The target was a DUF6883 domain-containing protein from Sphingomonas: MIGLPGIRVVEIAKVEAYLLNRDHPTGRAKATFFGRFGYDSSDPIAFAVALDRHGATRPIVRTSSNAYGIKHEVRCSLETPDGRNPCIVTIWLQPDGEAGCRLVTAYPADHR

The starting design was a 92-residue minibinder: MKSEKELKKEASFVLKEISELFPYGLSESVKKAIKLIFEDPEIKISRKEFIKILSEFIDMVENGREEIGLSEEEYEESLKFLKKVLEELKKQ

Here is the predicted structure of the unmutated complex.
């Protein structure tokens, strides 16, 4: 499957305050993981661009519906500054009646 | 220790994440409140209303029967965090 077409949105506030925020109680584990590969809060735009590229170029492995629209799971290799390119999942929500998707979350793919 | 504003802000990212992953089961009041939280970064819901919303949200998610698309560890950590926020807000 080809990645998500059209407009993808990665909210900078989510990146800065949650996904790369080592001080967020539940975001800390994510920030620690992504930090190992070279993404940190000093350049949140670089991470947002990488997540957008992940959604645009990696396979959609699952699509399902929820109360807000269509949810897409995109998997695997995330481009990282250190070149290790870990396997992650990004989850995107396409609201009903809209062509674009919004990033919901991102996490390592090696968890069950 | 953390201010009400800080607790609401930290909780809002987790509430948004889980609500967009969670299938049906949210009450209309909870859905409206989550929309307000996400549309206004200042989060202008009273502490009492936020406590009610958070309590209803936790109950619905804990009793939900459908997979939410997070790892078990992330799901459990998220619920533990939201319960801690609830307890801290009740103390203030």
């Amino acid at each position: 499957m080809i990645g998500l077409p059209g407009i993808r949105v990665v909210e900078i506030a989510k990146v800065e305050a949650y996904l790369l925020n080592r001080d967020h109680p539940t975001g800390r584990a994510k920030a620690t993981f992504f930090g190992r590969f070279g993404y940190d809060s000093s350049d949140p735009i670089a991470f947002a661009v990488a997540l957008d590229r992940h959604g645009a170029t990696r396979p959609i492995v699952r699509t399902s519906s929820n109360a807000y629209g269509i949810k897409h799971e995109v998997r695997c290799s995330l481009e990282t500054p250190d070149g290790r390119n870990p396997c992650i999942v990004t989850i995107w929500l396409q609201p009903d009646g809209e062509a674009g998707c919004r990033l919901v979350t991102a996490y390592p793919a090696d968890h069950r | 220790m953390k201010s009400e504003k800080e607790l609401k802000k930290e909780a809002s990212f987790v509430l948004k994440e889980i609500s967009e992953l969670f299938p049906y089961g949210l009450s209309e009041s909870v859905k409206k409140a989550i929309k307000l939280i996400f549309e206004d970064p200042e989060i202008k819901i009273s502490r009492k209303e936020f406590i009610k919303i958070l309590s209803e949200f936790i109950d619905m998610v804990e009793n939900g029967r459908e997979e939410i698309g997070l790892s078990e560890e992330e799901y459990e950590e998220s619920l533990k965090f939201l319960k801690k926020v609830l307890e801290e807000l009740k103390k203030q």

The site comprised a strand surface (including target I91, L93, V104 and T105), helical residues (including target Y18, T26 and K30) and loops around target H24 and N66. The binder engaged it mainly through helix 1, supported by helix 4. All structures and binding outcomes were computed from models, and none was measured. Below, residues belong to the binder unless assigned to the target.

The first mutant combined K16Y, E17W, I68D and F81L. K16 had formed a salt bridge with target E11, while E17 hydrogen-bonded to target Y18 and T105 and paired with target K30. F81 lay against target P25 and T26, and I68 had no stable contact. With these substitutions in place, predicted binding fell. No reliable complex was modelled, but replacing two charged partners of the target with aromatics may have contributed.

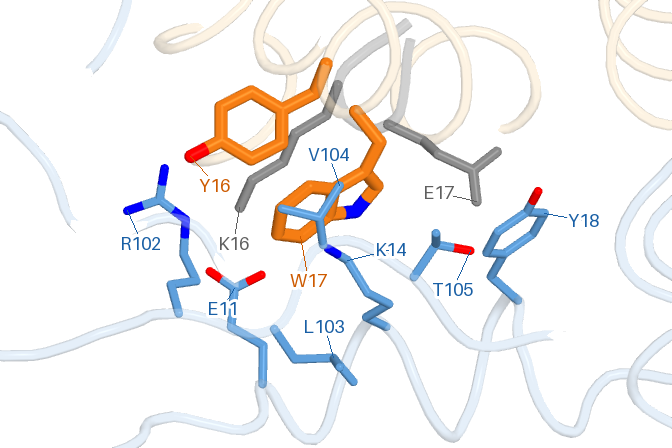
E17W and K16Y on the earlier pose near target E11, Y18 and T105, with old side chains gray, new ones orange and target residues blue. Dashes in these pictures mark polar contacts in a single prediction; the description keeps to bonds found in a majority of the models.

The next mutant carried F13W, K16Q, E17I and S78T. F13 had nestled among target A13, K14, A17 and Y18, K16 and E17 made their salt bridges, and S78 grazed target T26. When these were introduced, predicted binding held steady, and the starting design was retained. The binder shifted: W13 met target H24 and P25, I17 rested on target Y18, and Q16 disengaged. New packing, including V14 against target P25 and T26, may have offset the lost polar bonds.

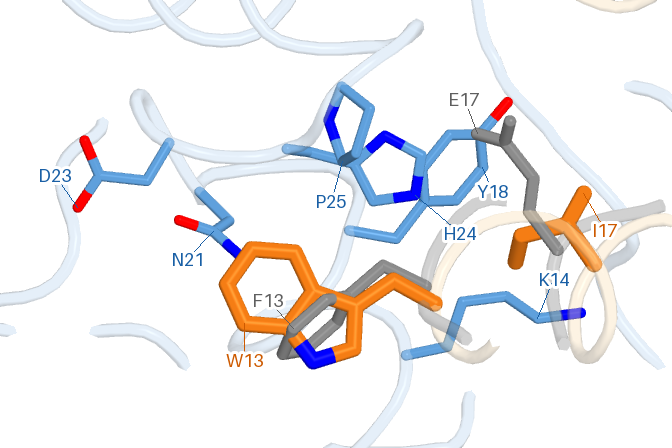
F13W and E17I near target Y18, H24 and P25, with the old binder superposed on the new pose.

Y24V, K35S, S78L and F81I were tested together. Y24 had touched target N66, S78 and F81 lay by target T26, and K35 had no regular partner. Following these substitutions, the complex was predicted to be far less stable. Its geometry was uncertain, although removing two aromatic rings plausibly cost packing.

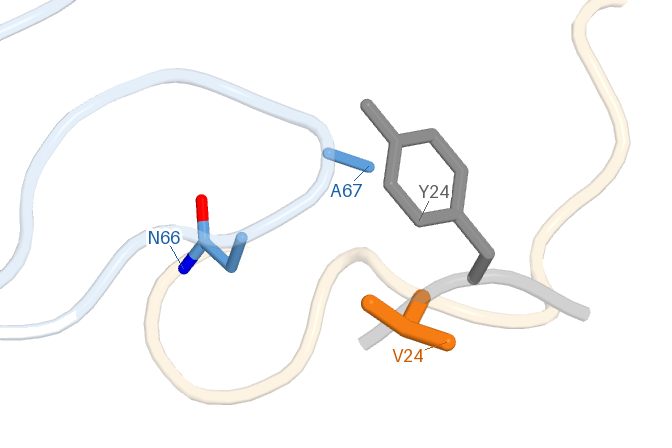
Y24V on the earlier pose, beside target N66 and A67.

F13L and E20N both altered helix 1. F13 had packed around target A17 and Y18, while E20 lay across target L93 and V104 and formed a salt bridge with target R102. The pair yielded a looser predicted binder, with no dependable placement. Loss of the ring, the charge or both could have been responsible.

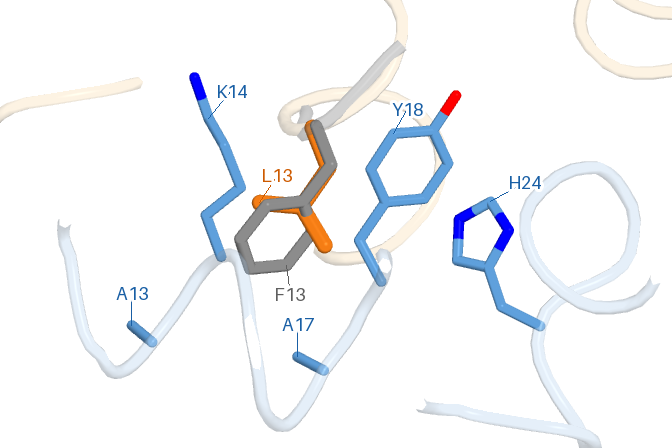
F13L on the earlier pose, among target A13, K14, A17 and Y18.

Another mutant paired L21Y with E74Q. L21 had sat on target I91, V104 and T105, and E74 had paired with target K30 while touching target Y107. Against the target, this variant was predicted to perform far worse than the running best. No clear pose emerged. Tyrosine may have been too bulky for the strand patch, and glutamine could not preserve the salt bridge.

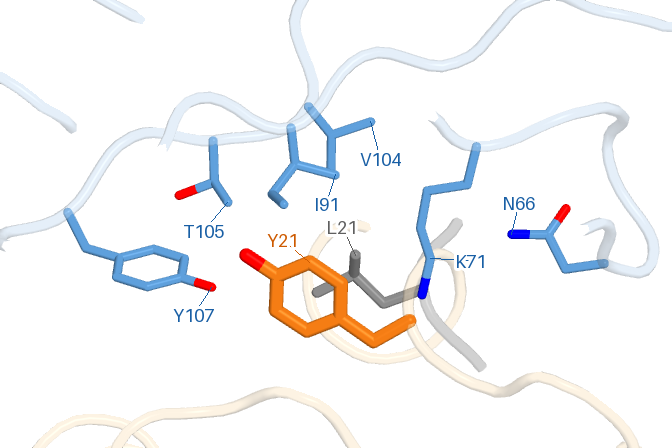
L21Y beside target I91, V104 and T105.

F13K, E20K, G69N and E87K followed. F13 and E20 had held the contacts described above, G69 skimmed target Y107, and E87 had no lasting contact. Carrying these substitutions, the design was predicted to bind far more weakly and could not be placed reliably. Lysines at positions 13 and 20 would have faced target K14 and R102, suggesting charge repulsion.

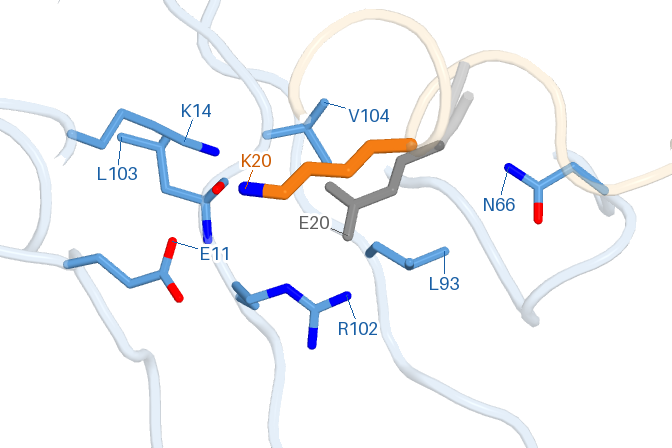
E20K on the earlier pose, near target L93, R102 and V104.

S71W changed a single loop residue that had rested against target H111. With it in place, predicted binding fell. The bound arrangement was unresolved, but the large indole may have fitted poorly at this edge of the interface.

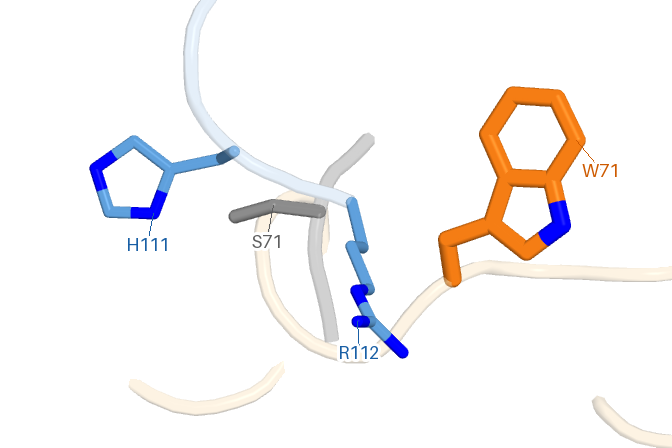
S71W on the earlier pose, beside target H111 and R112.

I45L altered a loop residue with no persistent target contact. When it was introduced, predicted binding improved, and this mutant became the running best. L45 did not engage the target either, so the contacts did not explain the gain.

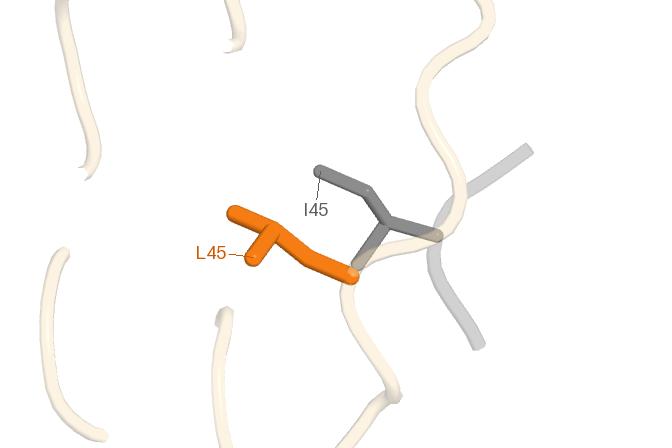
I45L, with no target residue near enough to be drawn.

V14I and L21K were then added. In the running best, V14 touched target Y18, and L21 covered target I91, V104 and T105 while making a backbone hydrogen bond to target K71. Following these substitutions, the modelled complex was far less stable and lacked a well-defined pose. Burying a charge on a largely nonpolar patch was a likely cause, although L21K was not tested alone.

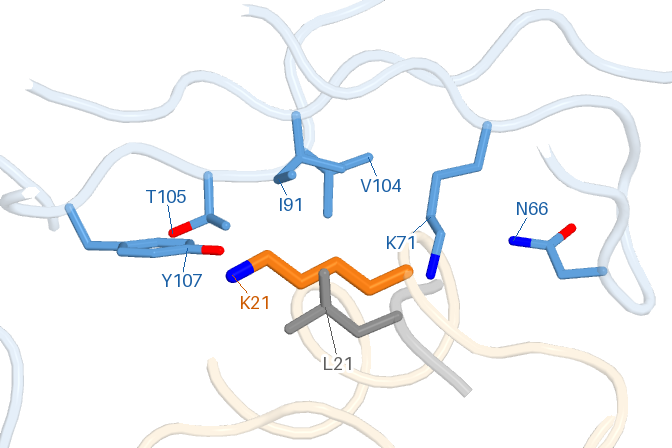
L21K on the earlier pose, near target K71, I91 and V104.

P23I replaced a proline just beyond helix 1 that had brushed target S65 and N66. Applied alone, it yielded a far looser predicted binder. No trustworthy contacts could be assigned. With these particular neighbours, the loop may have relied on proline to hold its shape.

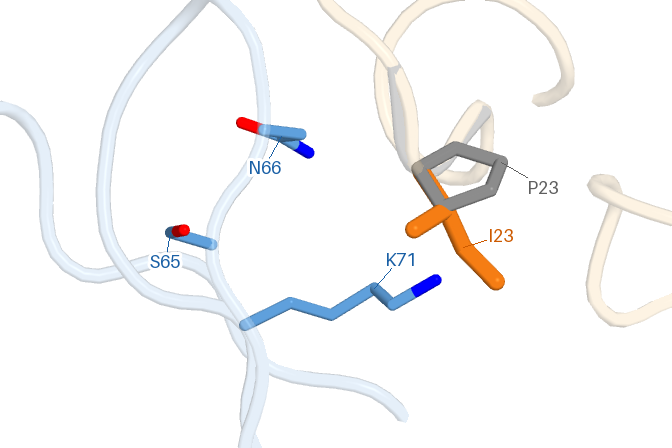
P23I beside target S65, N66 and K71.

The next mutant combined S19N, E20D, L21E and K31R. S19 and K31 had lightly touched target Y68, while E20 and L21 covered the strand surface. This variant was predicted to perform far worse than the running best, and its placement was uncertain. Glutamate at position 21 would also have put a charge on the nonpolar patch, and the shorter D20 may have reached target R102 poorly.

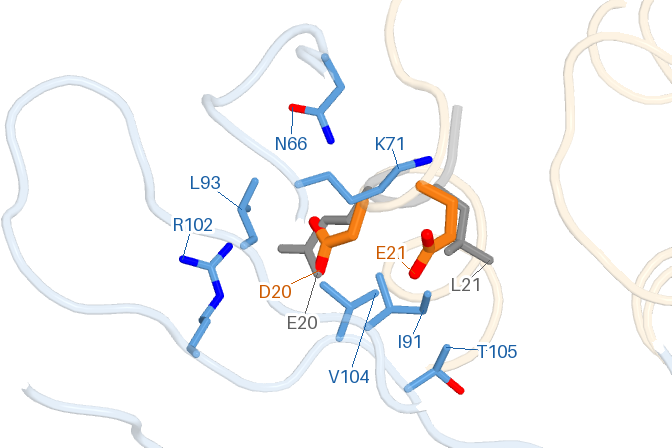
L21E and E20D on the earlier pose, near target I91, R102 and V104.

K35N was paired with S71P. K35, in helix 2, had lacked a stable partner, and S71 had contacted target H111. Carrying both, the design was predicted to bind more strongly and became the running best. P71 packed against target Y107, and N35 just reached target Y68. K31 gained a hydrogen bond to the backbone of target A67, and F38 met target E11, which lost its salt bridge to K16. Compact proline against an aromatic ring may have helped, but neither substitution was isolated.

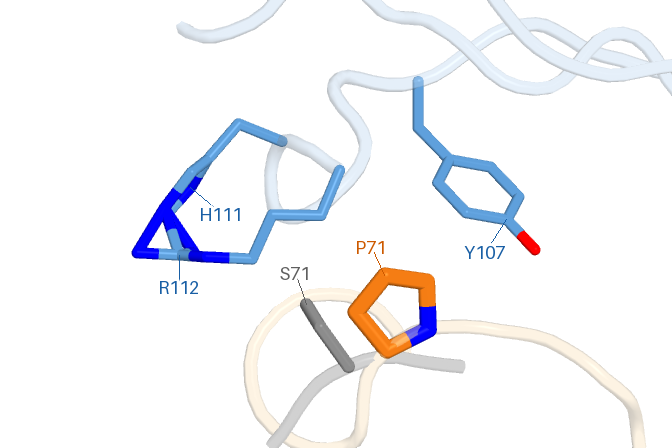
S71P near target Y107, H111 and R112.

F22N, P23I, G64N and S78N came next. F22 and P23 had skirted target N66 and A67, S78 grazed target T26, and G64 had no regular contact. With all four in place, predicted binding rose, and they were carried forward. I23 packed against target A67 and Y68, and N78 hydrogen-bonded to target T26. K16 regained its salt bridge, whereas K31 lost its hydrogen bond and E20 and L26 left target Y68. Because P23I alone had been strongly unfavorable, its effect apparently depended on context, perhaps on the adjacent F22N.

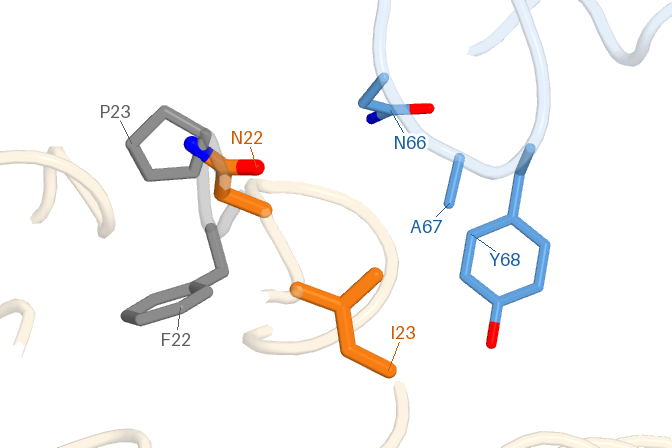
P23I and F22N near target N66, A67 and Y68, with the old binder superposed on the new pose.

F13L was tried again, now with V30M. F13 still sat among target A13, K14, A17 and Y18, and V30 had no consistent target contact. When the pair was introduced into the running best, predicted binding declined. L13 packed only against target P25, M30 found no partner, and K16 lost its salt bridge. Leucine probably could not cover the helical surface as the ring had, although an effect of V30M was not excluded.

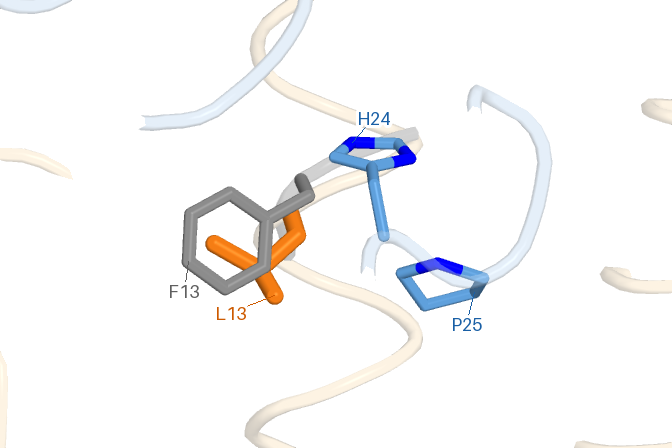
F13L near target H24 and P25, with the old binder superposed on the new pose.

S29E and I34L both lay in helix 2, where S29 had made no sustained contact and I34 had brushed target Y68. Following these substitutions, the modelled complex was more stable, and both were kept. Neither new residue engaged the target, but L21 gained a backbone hydrogen bond to target N66 and F81 reached target H24. The benefit was probably indirect, perhaps through altered helix packing.

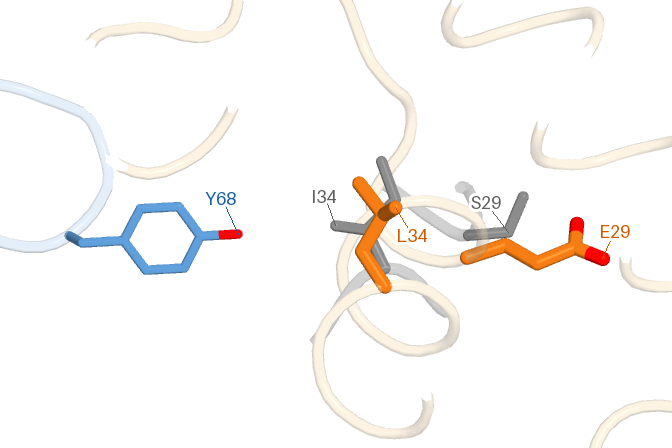
I34L and S29E, shown with target Y68.

E74F replaced the glutamate that had paired with target K30 and touched target Y107. It yielded a looser predicted binder and was not kept. F74 packed against target K30, Y107 and P108, but the salt bridge disappeared, as did the newly gained contacts of L21 and F81. The added nonpolar contact apparently did not repay these losses.

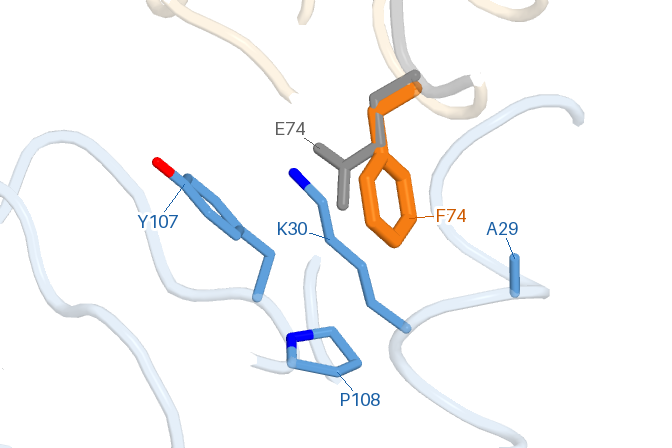
E74F among target K30, Y107 and P108.

The best design overall carried F22N, P23I, S29E, I34L, K35N, I45L, G64N, S71P and S78N, and was predicted to bind far better than the start: MKSEKELKKEASFVLKEISELNIYGLSEEVKKALNLIFEDPEIKLSRKEFIKILSEFIDMVENNREEIGLPEEEYEENLKFLKKVLEELKKQ

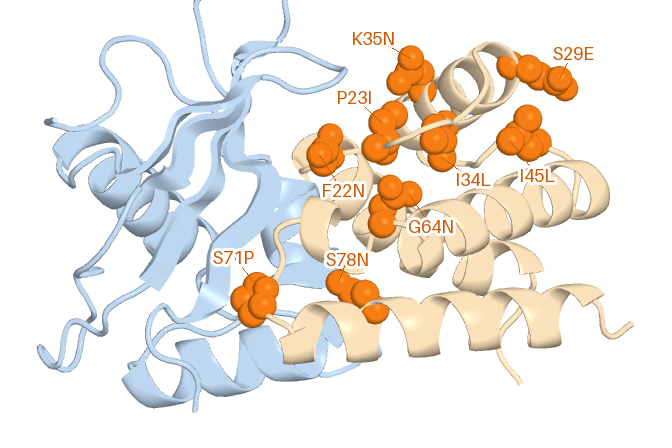
The whole final complex, with the target pale blue, the binder pale orange and side chains that differ from the start as orange spheres.

Taken together, the predictions favored preserving the binding face of helix 1: phenylalanine at position 13 against target A13, K14, A17 and Y18, glutamate at 20 reaching target R102, and leucine at 21 on target I91 and V104. E10 contacted target H24, K16 paired with target E11, and E17 hydrogen-bonded to target Y18 and T105, although one shifted pose tolerated losing both K16 and E17. Around helix 4, the models favored an acid at 74 for target K30 and retained an aromatic ring at 81 over target H24, P25 and T26.

Predicted gains came from the periphery, mostly in combinations. These placed proline at 71 against target Y107, asparagine at 78 within hydrogen-bonding reach of target T26, and I23 and N35 beside target Y68, while other gains involved no direct contact. The predictions argued against leucine or lysine at 13, replacing glutamate at 20 or 74, charged or bulky aromatic residues at 21, tryptophan at 71, and P23I on its own. Of these, only S71W, P23I and E74F were tested singly.